# Mutating a minibinder against a DUF4398 protein

The starting design is a helical minibinder of 90 residues, set against a DUF4398 domain-containing protein from Chlamydiia. Every structure and outcome here is a computed prediction, not a laboratory result.

Target: MKIWMVVGILCFGTLYGAEELALVKELPASQWKEEVATIDEAVIKLTDLRNKELANAAWAQNQGDRLQFQSHNLIDARRYWNEADTSREIAARYQEEIDKLELRKQEVLKRQGIDYTPSES

Starting binder: SDDDDDESSSEREERAKKKMLKLLRKLAKSAGDEEALELIDALEAEPSEFSFAALMIVAGDLQDMYGDEDEISEERYKLMQELRDVLKSQ

Structure prediction before any mutation:
Amino acid sequence: MKIWMVVGILCFGTLYGAEELALVKELPASQWKEEVATIDEAVIKLTDLRNKELANAAWAQNQGDRLQFQSHNLIDARRYWNEADTSREIAARYQEEIDKLELRKQEVLKRQGIDYTPSES
Amino acid sequence: SDDDDDESSSEREERAKKKMLKLLRKLAKSAGDEEALELIDALEAEPSEFSFAALMIVAGDLQDMYGDEDEISEERYKLMQELRDVLKSQ
Repeated sequence: MKIWMVVGILCFGTLYGAEELALVKELPASQWKEEVATIDEAVIKLTDLRNKELANAAWAQNQGDRLQFQSHNLIDARRYWNEADTSREIAARYQEEIDKLELRKQEVLKRQGIDYTPSES
Repeated sequence: SDDDDDESSSEREERAKKKMLKLLRKLAKSAGDEEALELIDALEAEPSEFSFAALMIVAGDLQDMYGDEDEISEERYKLMQELRDVLKSQ
């Protein structure tokens, strides 16, 4: 499934660092190209997760603001604001992992003589 | 010390991995998801062979899958909140 494929790709890069994909001769790819592809896939997944948390944070912030402004339900408003804060913090943790992966990609490409500037997202 | 800021990032990551795998196992078991349990077993068998990013992706996918159901038990809800606390604290 999708979970196994992404985890297998990440583990594959770690477990088979010295093991070549020469066994897949009809698609002769160097280890660095596969590692870059693995990083790109992980960044896509983490970016989707981050964006989902940011969208939830915006929604929860707005719900809390509405409850405070339109009613005196401050207990429920605070719950929504706490959820928004949690989502923003989790999004920040996803971003930190994305940043690590982008730096690793830059390092891998630099060893191949390729200059790469990590993307903003 | 109770707030040891001298803890290395490697030790924090390893502790976070253990906490996350424990919660993911409980969550998958609560959902009856045998495929996820097999994945978690494989990850627990070789914790040094995967990155924390892999765990974050698994955790995110499981939250999405199990949180999308119409009704979730109080147990599952509490487990998802615990997992979010672990994710937040990284």

Binder helix 2 lays E35 and L39 against target W4. Along helix 3, F50 meets target C11, M56 rests on target R93, Y94 and E97, and I57 sits among target V6, A42, K45 and L46. Binder D61 and D64 form salt bridges with target K45 and K52, respectively. From helix 4, R84 pairs with target E53 and E83, hydrogen-bonds to target S87 and lies against target I90.

Each step mutates the reference, meaning the best design so far.

## Step 1: E35L/I57W/K88W

E35L/I57W/K88W versus the reference: a large predicted advantage to the reference. The variant cannot be placed reliably on the target. Tryptophan may be too bulky for the niche that I57 fills, although the other mutations could also be responsible.

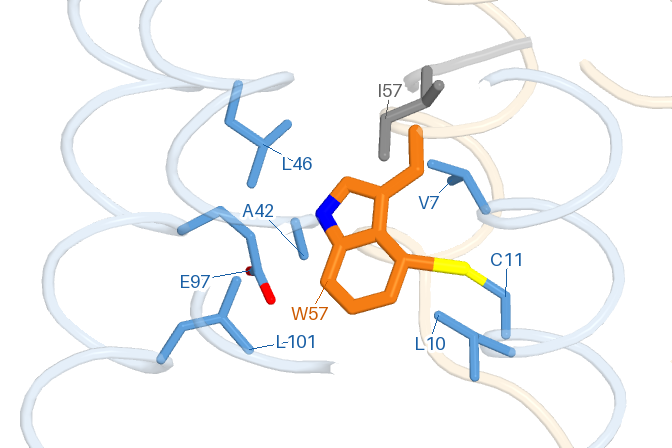
I57W near target A42 and L46, with the old side chain gray, the new one orange and target residues blue. In every panel, a dashed line is a polar contact in that particular model; some don't hold up in repeat predictions, and the text doesn't count them.

## Step 2: L43N/F50I/R84L

With L43N/F50I/R84L, the binder is predicted to grip far worse. It shifts, bringing its N43 and I50 against target L21. Binder L84 still touches target I90, but leucine cannot supply arginine's salt bridges or hydrogen bond, a plausible part of the loss.

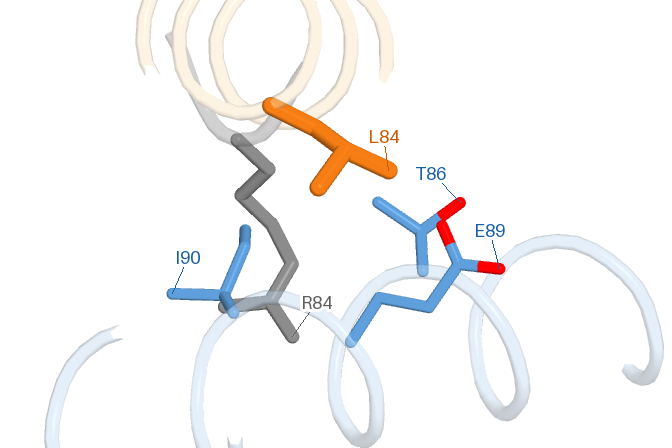
R84L beside target T86, E89 and I90, with the old binder laid onto the new pose.

## Step 3: R84K/K88N

For R84K/K88N, predicted affinity is sharply down. No dependable binding arrangement emerges. Lysine keeps the charge at position 84, so arginine's branched hydrogen-bonding tip may matter, or asparagine may be too short to replace binder K88 against target T86 and E89.

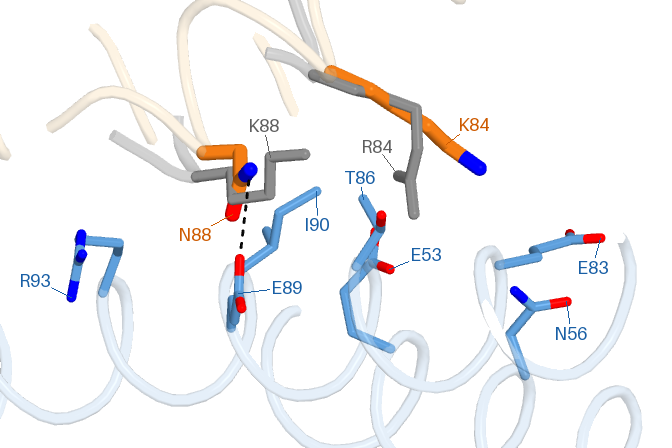
R84K/K88N with target E53, E83, T86 and E89.

## Step 4: F50Y/M56W/K88V

If tested, F50Y/M56W/K88V is expected to finish far behind the reference. Binder Y50 meets target A22 instead of C11, W56 keeps methionine's partners, and V88 lies against target E89 and I90, with a backbone hydrogen bond to target R93. These contacts do not explain so large a drop.

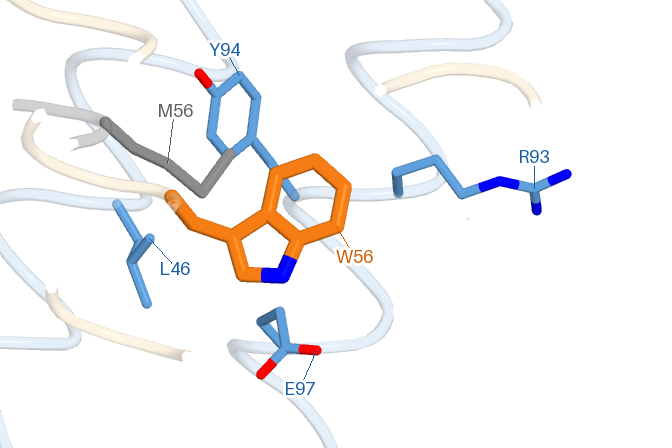
M56W among target L46, R93, Y94 and E97.

## Step 5: E38F/E49P

E38F/E49P versus the reference: a predicted tie, so the reference stays. The glutamates only graze the target, and their replacements make no lasting contact. The binder shifts and its F50 reaches target L101 and R104, without net benefit.

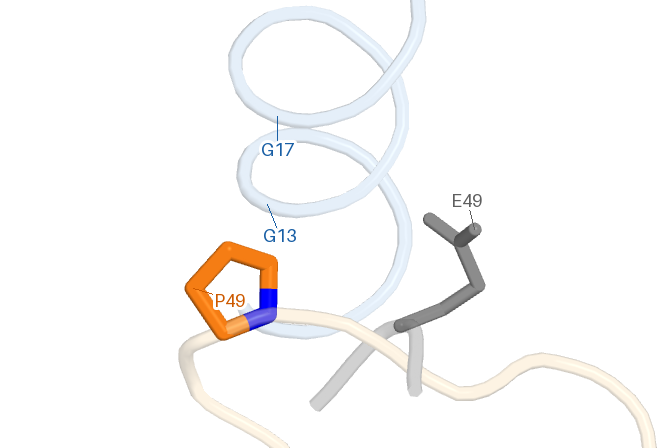
E49P near target G13 and G17, with the old binder laid onto the new pose.

## Step 6: F50M/G60F/D61I

With F50M/G60F/D61I, the modelled grip is far worse. The binder's placement becomes uncertain. Isoleucine removes the charge that pairs with target K45, and a ring replacing glycine could crowd target L49 and Y94.

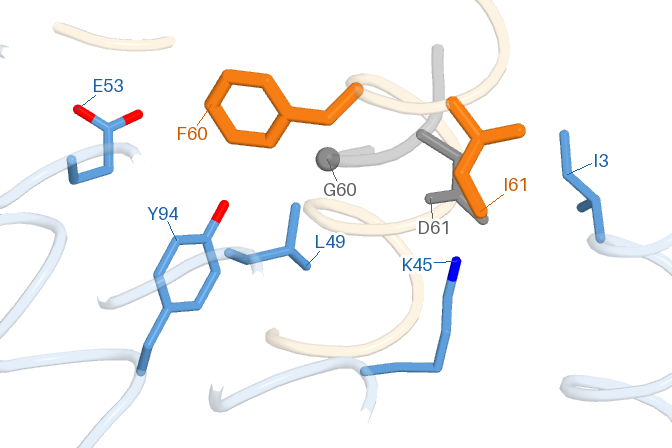
G60F/D61I near target K45, L49 and Y94, with the variant laid onto the earlier pose.

## Step 7: A28V/V86I

For A28V/V86I, computed affinity is down. Neither position holds a target contact before or after, and binder L62 gains one with target I3. The contacts leave this decline unexplained.

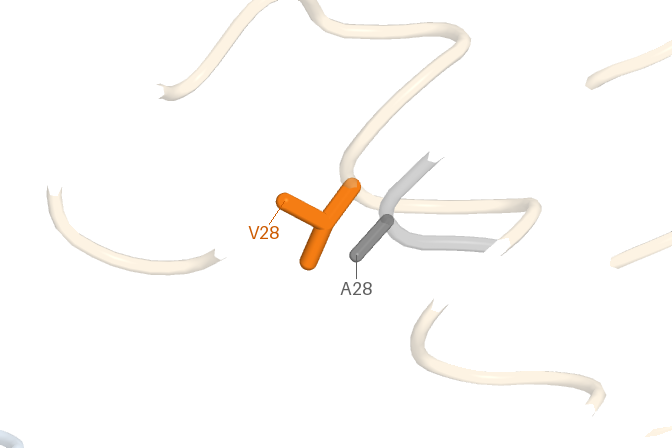
A28V, with no target residue close enough to draw.

## Step 8: L39K/D61L/K88I

L39K/D61L/K88I is expected to come out behind the reference. In a shifted pose, binder position 39 leaves target I3 and W4, while I88 meets target E89 and I90. Binder L61 cannot pair with target K45. Losing that salt bridge and putting a charge beside a hydrophobic patch may both be costly.

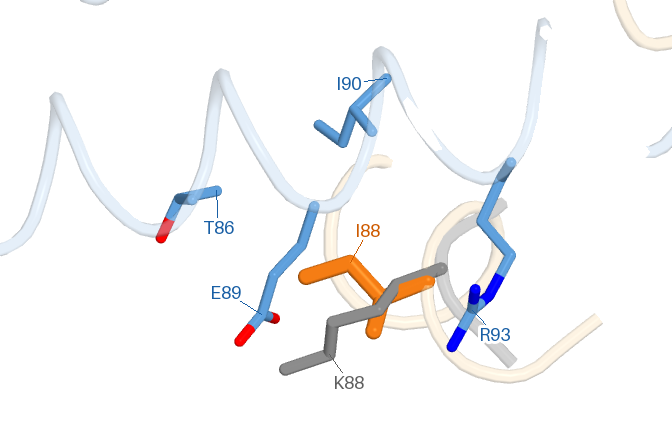
K88I beside target E89, I90 and R93, with the old binder laid onto the new pose.

## Step 9: A54L/I57S/K88L

A54L/I57S/K88L versus the reference: the prediction strongly favors the reference. The variant has no trustworthy pose. Small, polar serine probably underfills the I57 niche, while leucine may crowd target L10 where binder A54 fits.

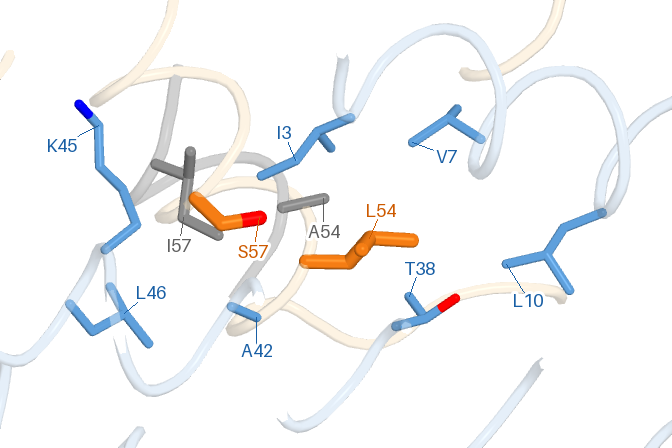
A54L/I57S with target L10, A42, K45 and L46.

## Step 10: L39Q/F50Y

With L39Q/F50Y, the binder is predicted to grip better, and it becomes the reference. The pose shifts, and binder Q39 keeps target I3 while trading W4 for V7. Binder Y50 leaves target C11 to settle among target I9, E35, I39, L101 and R104, hydrogen-bonding to that glutamate and arginine. Binder E13 and E49 gain salt bridges to target K100 and R104, respectively, although E49 also approaches the like charge of target E35.

Tyrosine seems suited to this mixed site, offering a ring for packing and a hydroxyl for polar partners. Yet F50Y lands elsewhere in step 4 and that variant fares badly, so any benefit appears to depend on the accompanying mutations.

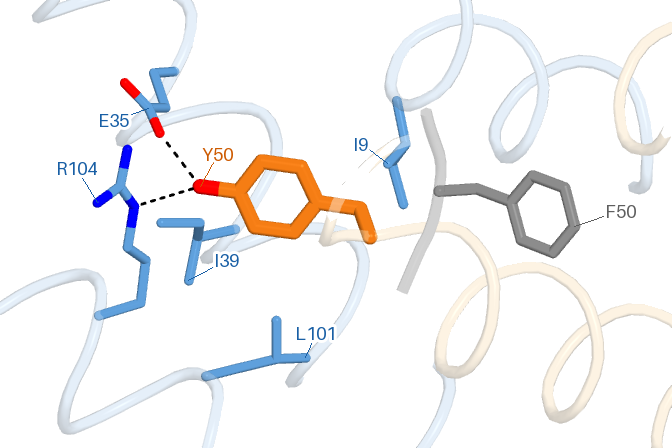
F50Y among target I9, E35, I39, L101 and R104, with the old binder laid onto the new pose.

## Step 11: D61E/L87V/Q90M

For D61E/L87V/Q90M, predicted affinity falls. Binder E61 keeps the bridge to target K45 and V87 adds target Y94, but M90 only brushes target R93, where glutamine had rested. The bridges from binder E13 and E49 also disappear, which may contribute.

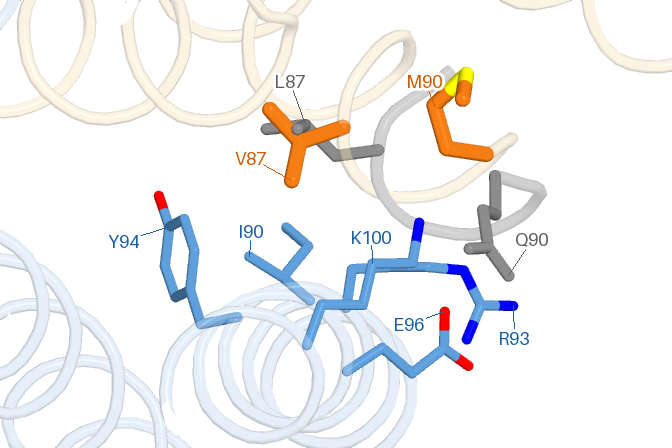
L87V/Q90M near target I90, R93 and Y94.

## Step 12: Y50W/F52Y

If tested, Y50W/F52Y is expected to trail the reference. Binder W50 abandons the tyrosine's site and hydrogen bonds, merely skimming target L10 and C11, and binder E49 loses its bridge. Closer contact between binder Y52 and target E97 apparently cannot compensate.

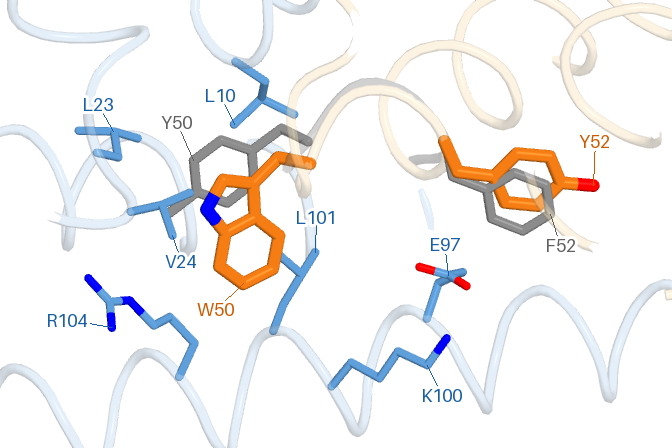
Y50W/F52Y with target L10, E97, L101 and R104.

## Step 13: Q39M/L43V

Q39M/L43V versus the reference: a large computed advantage to the reference. The binder moves, its M39 exchanges target I3 and V7 for L21, and the shorter V43 loses target L10. The bridges from binder E13 and E49 go too, suggesting that helix 2 helps position the wider interface.

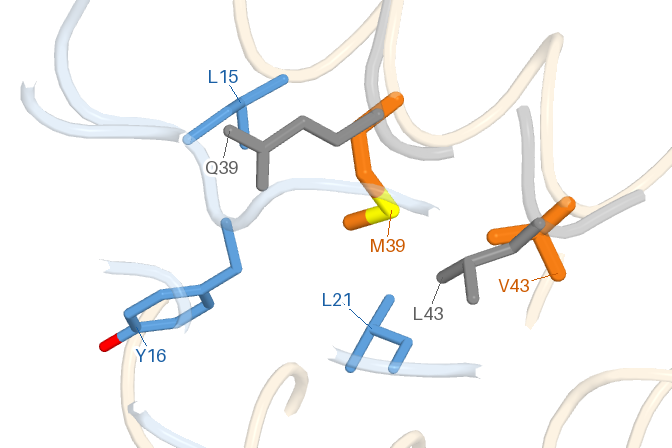
Q39M/L43V near target L15, Y16 and L21, with the old binder laid onto the new pose.

## Step 14: D61E/M65K/D68S

With D61E/M65K/D68S, the modelled grip improves, and all three mutations pass into the reference. The longer binder E61 retains target K45 and also reaches target M1. Binder K65 grazes that methionine, while S68 has no lasting contact. The extra reach may help, but D61E also appears in the losing step 11 and cannot take sole credit.

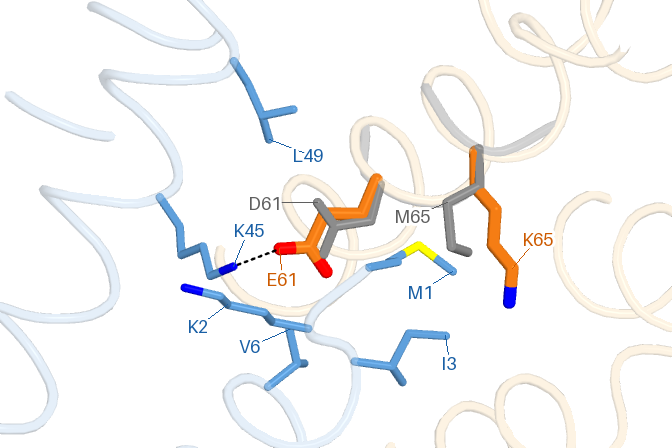
D61E/M65K near target M1, I3 and K45.

## Step 15: F52L/D64A

For F52L/D64A, predicted affinity is about flat, and the reference stays. Alanine gives up the bridge to target K52. As the pose shifts, binder L52 settles against target E97 and binder Y50 gains a hydrogen bond to target R104, possibly offsetting any cost.

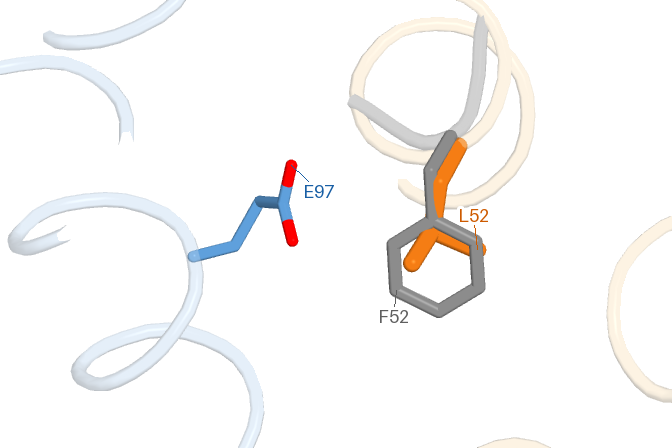
F52L beside target E97, with the old binder laid onto the new pose.

## Step 16: S10E/G67A/I72V

S10E/G67A/I72V is expected to come out roughly level with the reference and is not kept. None of these positions engages the target steadily. Gains elsewhere, including binder E35 against target W4, bring no clear benefit.

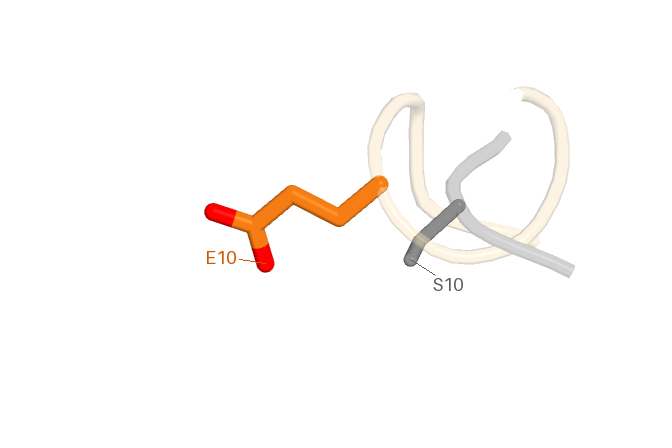
S10E, with no target residue close enough to draw.

## Step 17: D64A/G67A/I72V

D64A/G67A/I72V versus the reference: a predicted tie, leaving the reference unchanged. Binder positions 67 and 72 again lack stable contacts. The bridge to target K52 vanishes, as in step 15, which suggests it is dispensable.

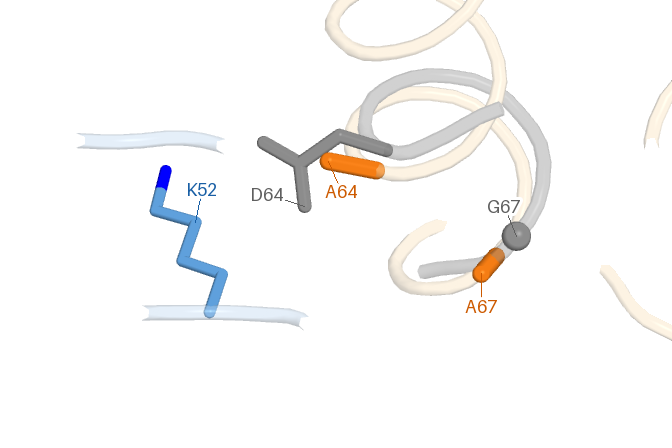
D64A/G67A with target K52.

## The final design: L39Q/F50Y/D61E/M65K/D68S

The best design combines steps 10 and 14. It is predicted to bind far better than the start, with a confidently modelled interface.

Final binder: SDDDDDESSSEREERAKKKMLKLLRKLAKSAGDEEALEQIDALEAEPSEYSFAALMIVAGELQDKYGSEDEISEERYKLMQELRDVLKSQ

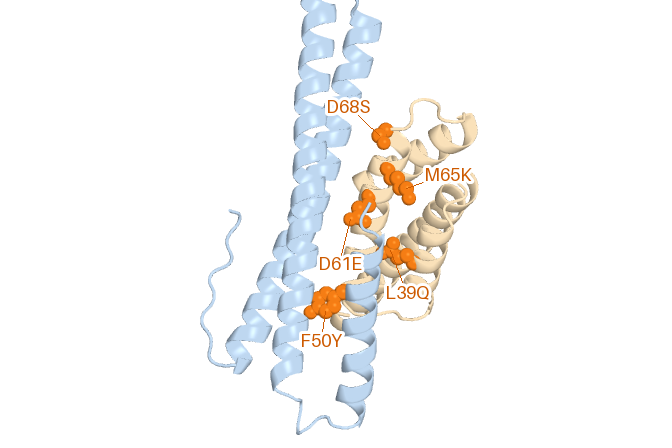
The final complex, with the target pale blue, the binder pale orange and side chains that differ from the start as orange spheres.

## What this target wants

Because the mutations come in groups, preferences at single positions are inferences. The predictions favor tyrosine at binder position 50, lying against target I39, L101 and R104 and hydrogen-bonding to target E35, together with binder Q39 and L43 on the target's N-terminal helix. In helix 3 they favor medium-sized hydrophobic residues, M56 and I57, and an acid at 61 facing target K45, with glutamate doing best alongside binder K65 and S68. In helix 4 they favor R84 for target E53 and S87, L87 for target I90, and the long K88 across target T86 and E89.

Binder D64 appears optional. The predictions disfavor variants that greatly enlarge or shrink binder residue 57, remove the charge at 61, replace R84 or K88, shorten L43, or put tryptophan at 50.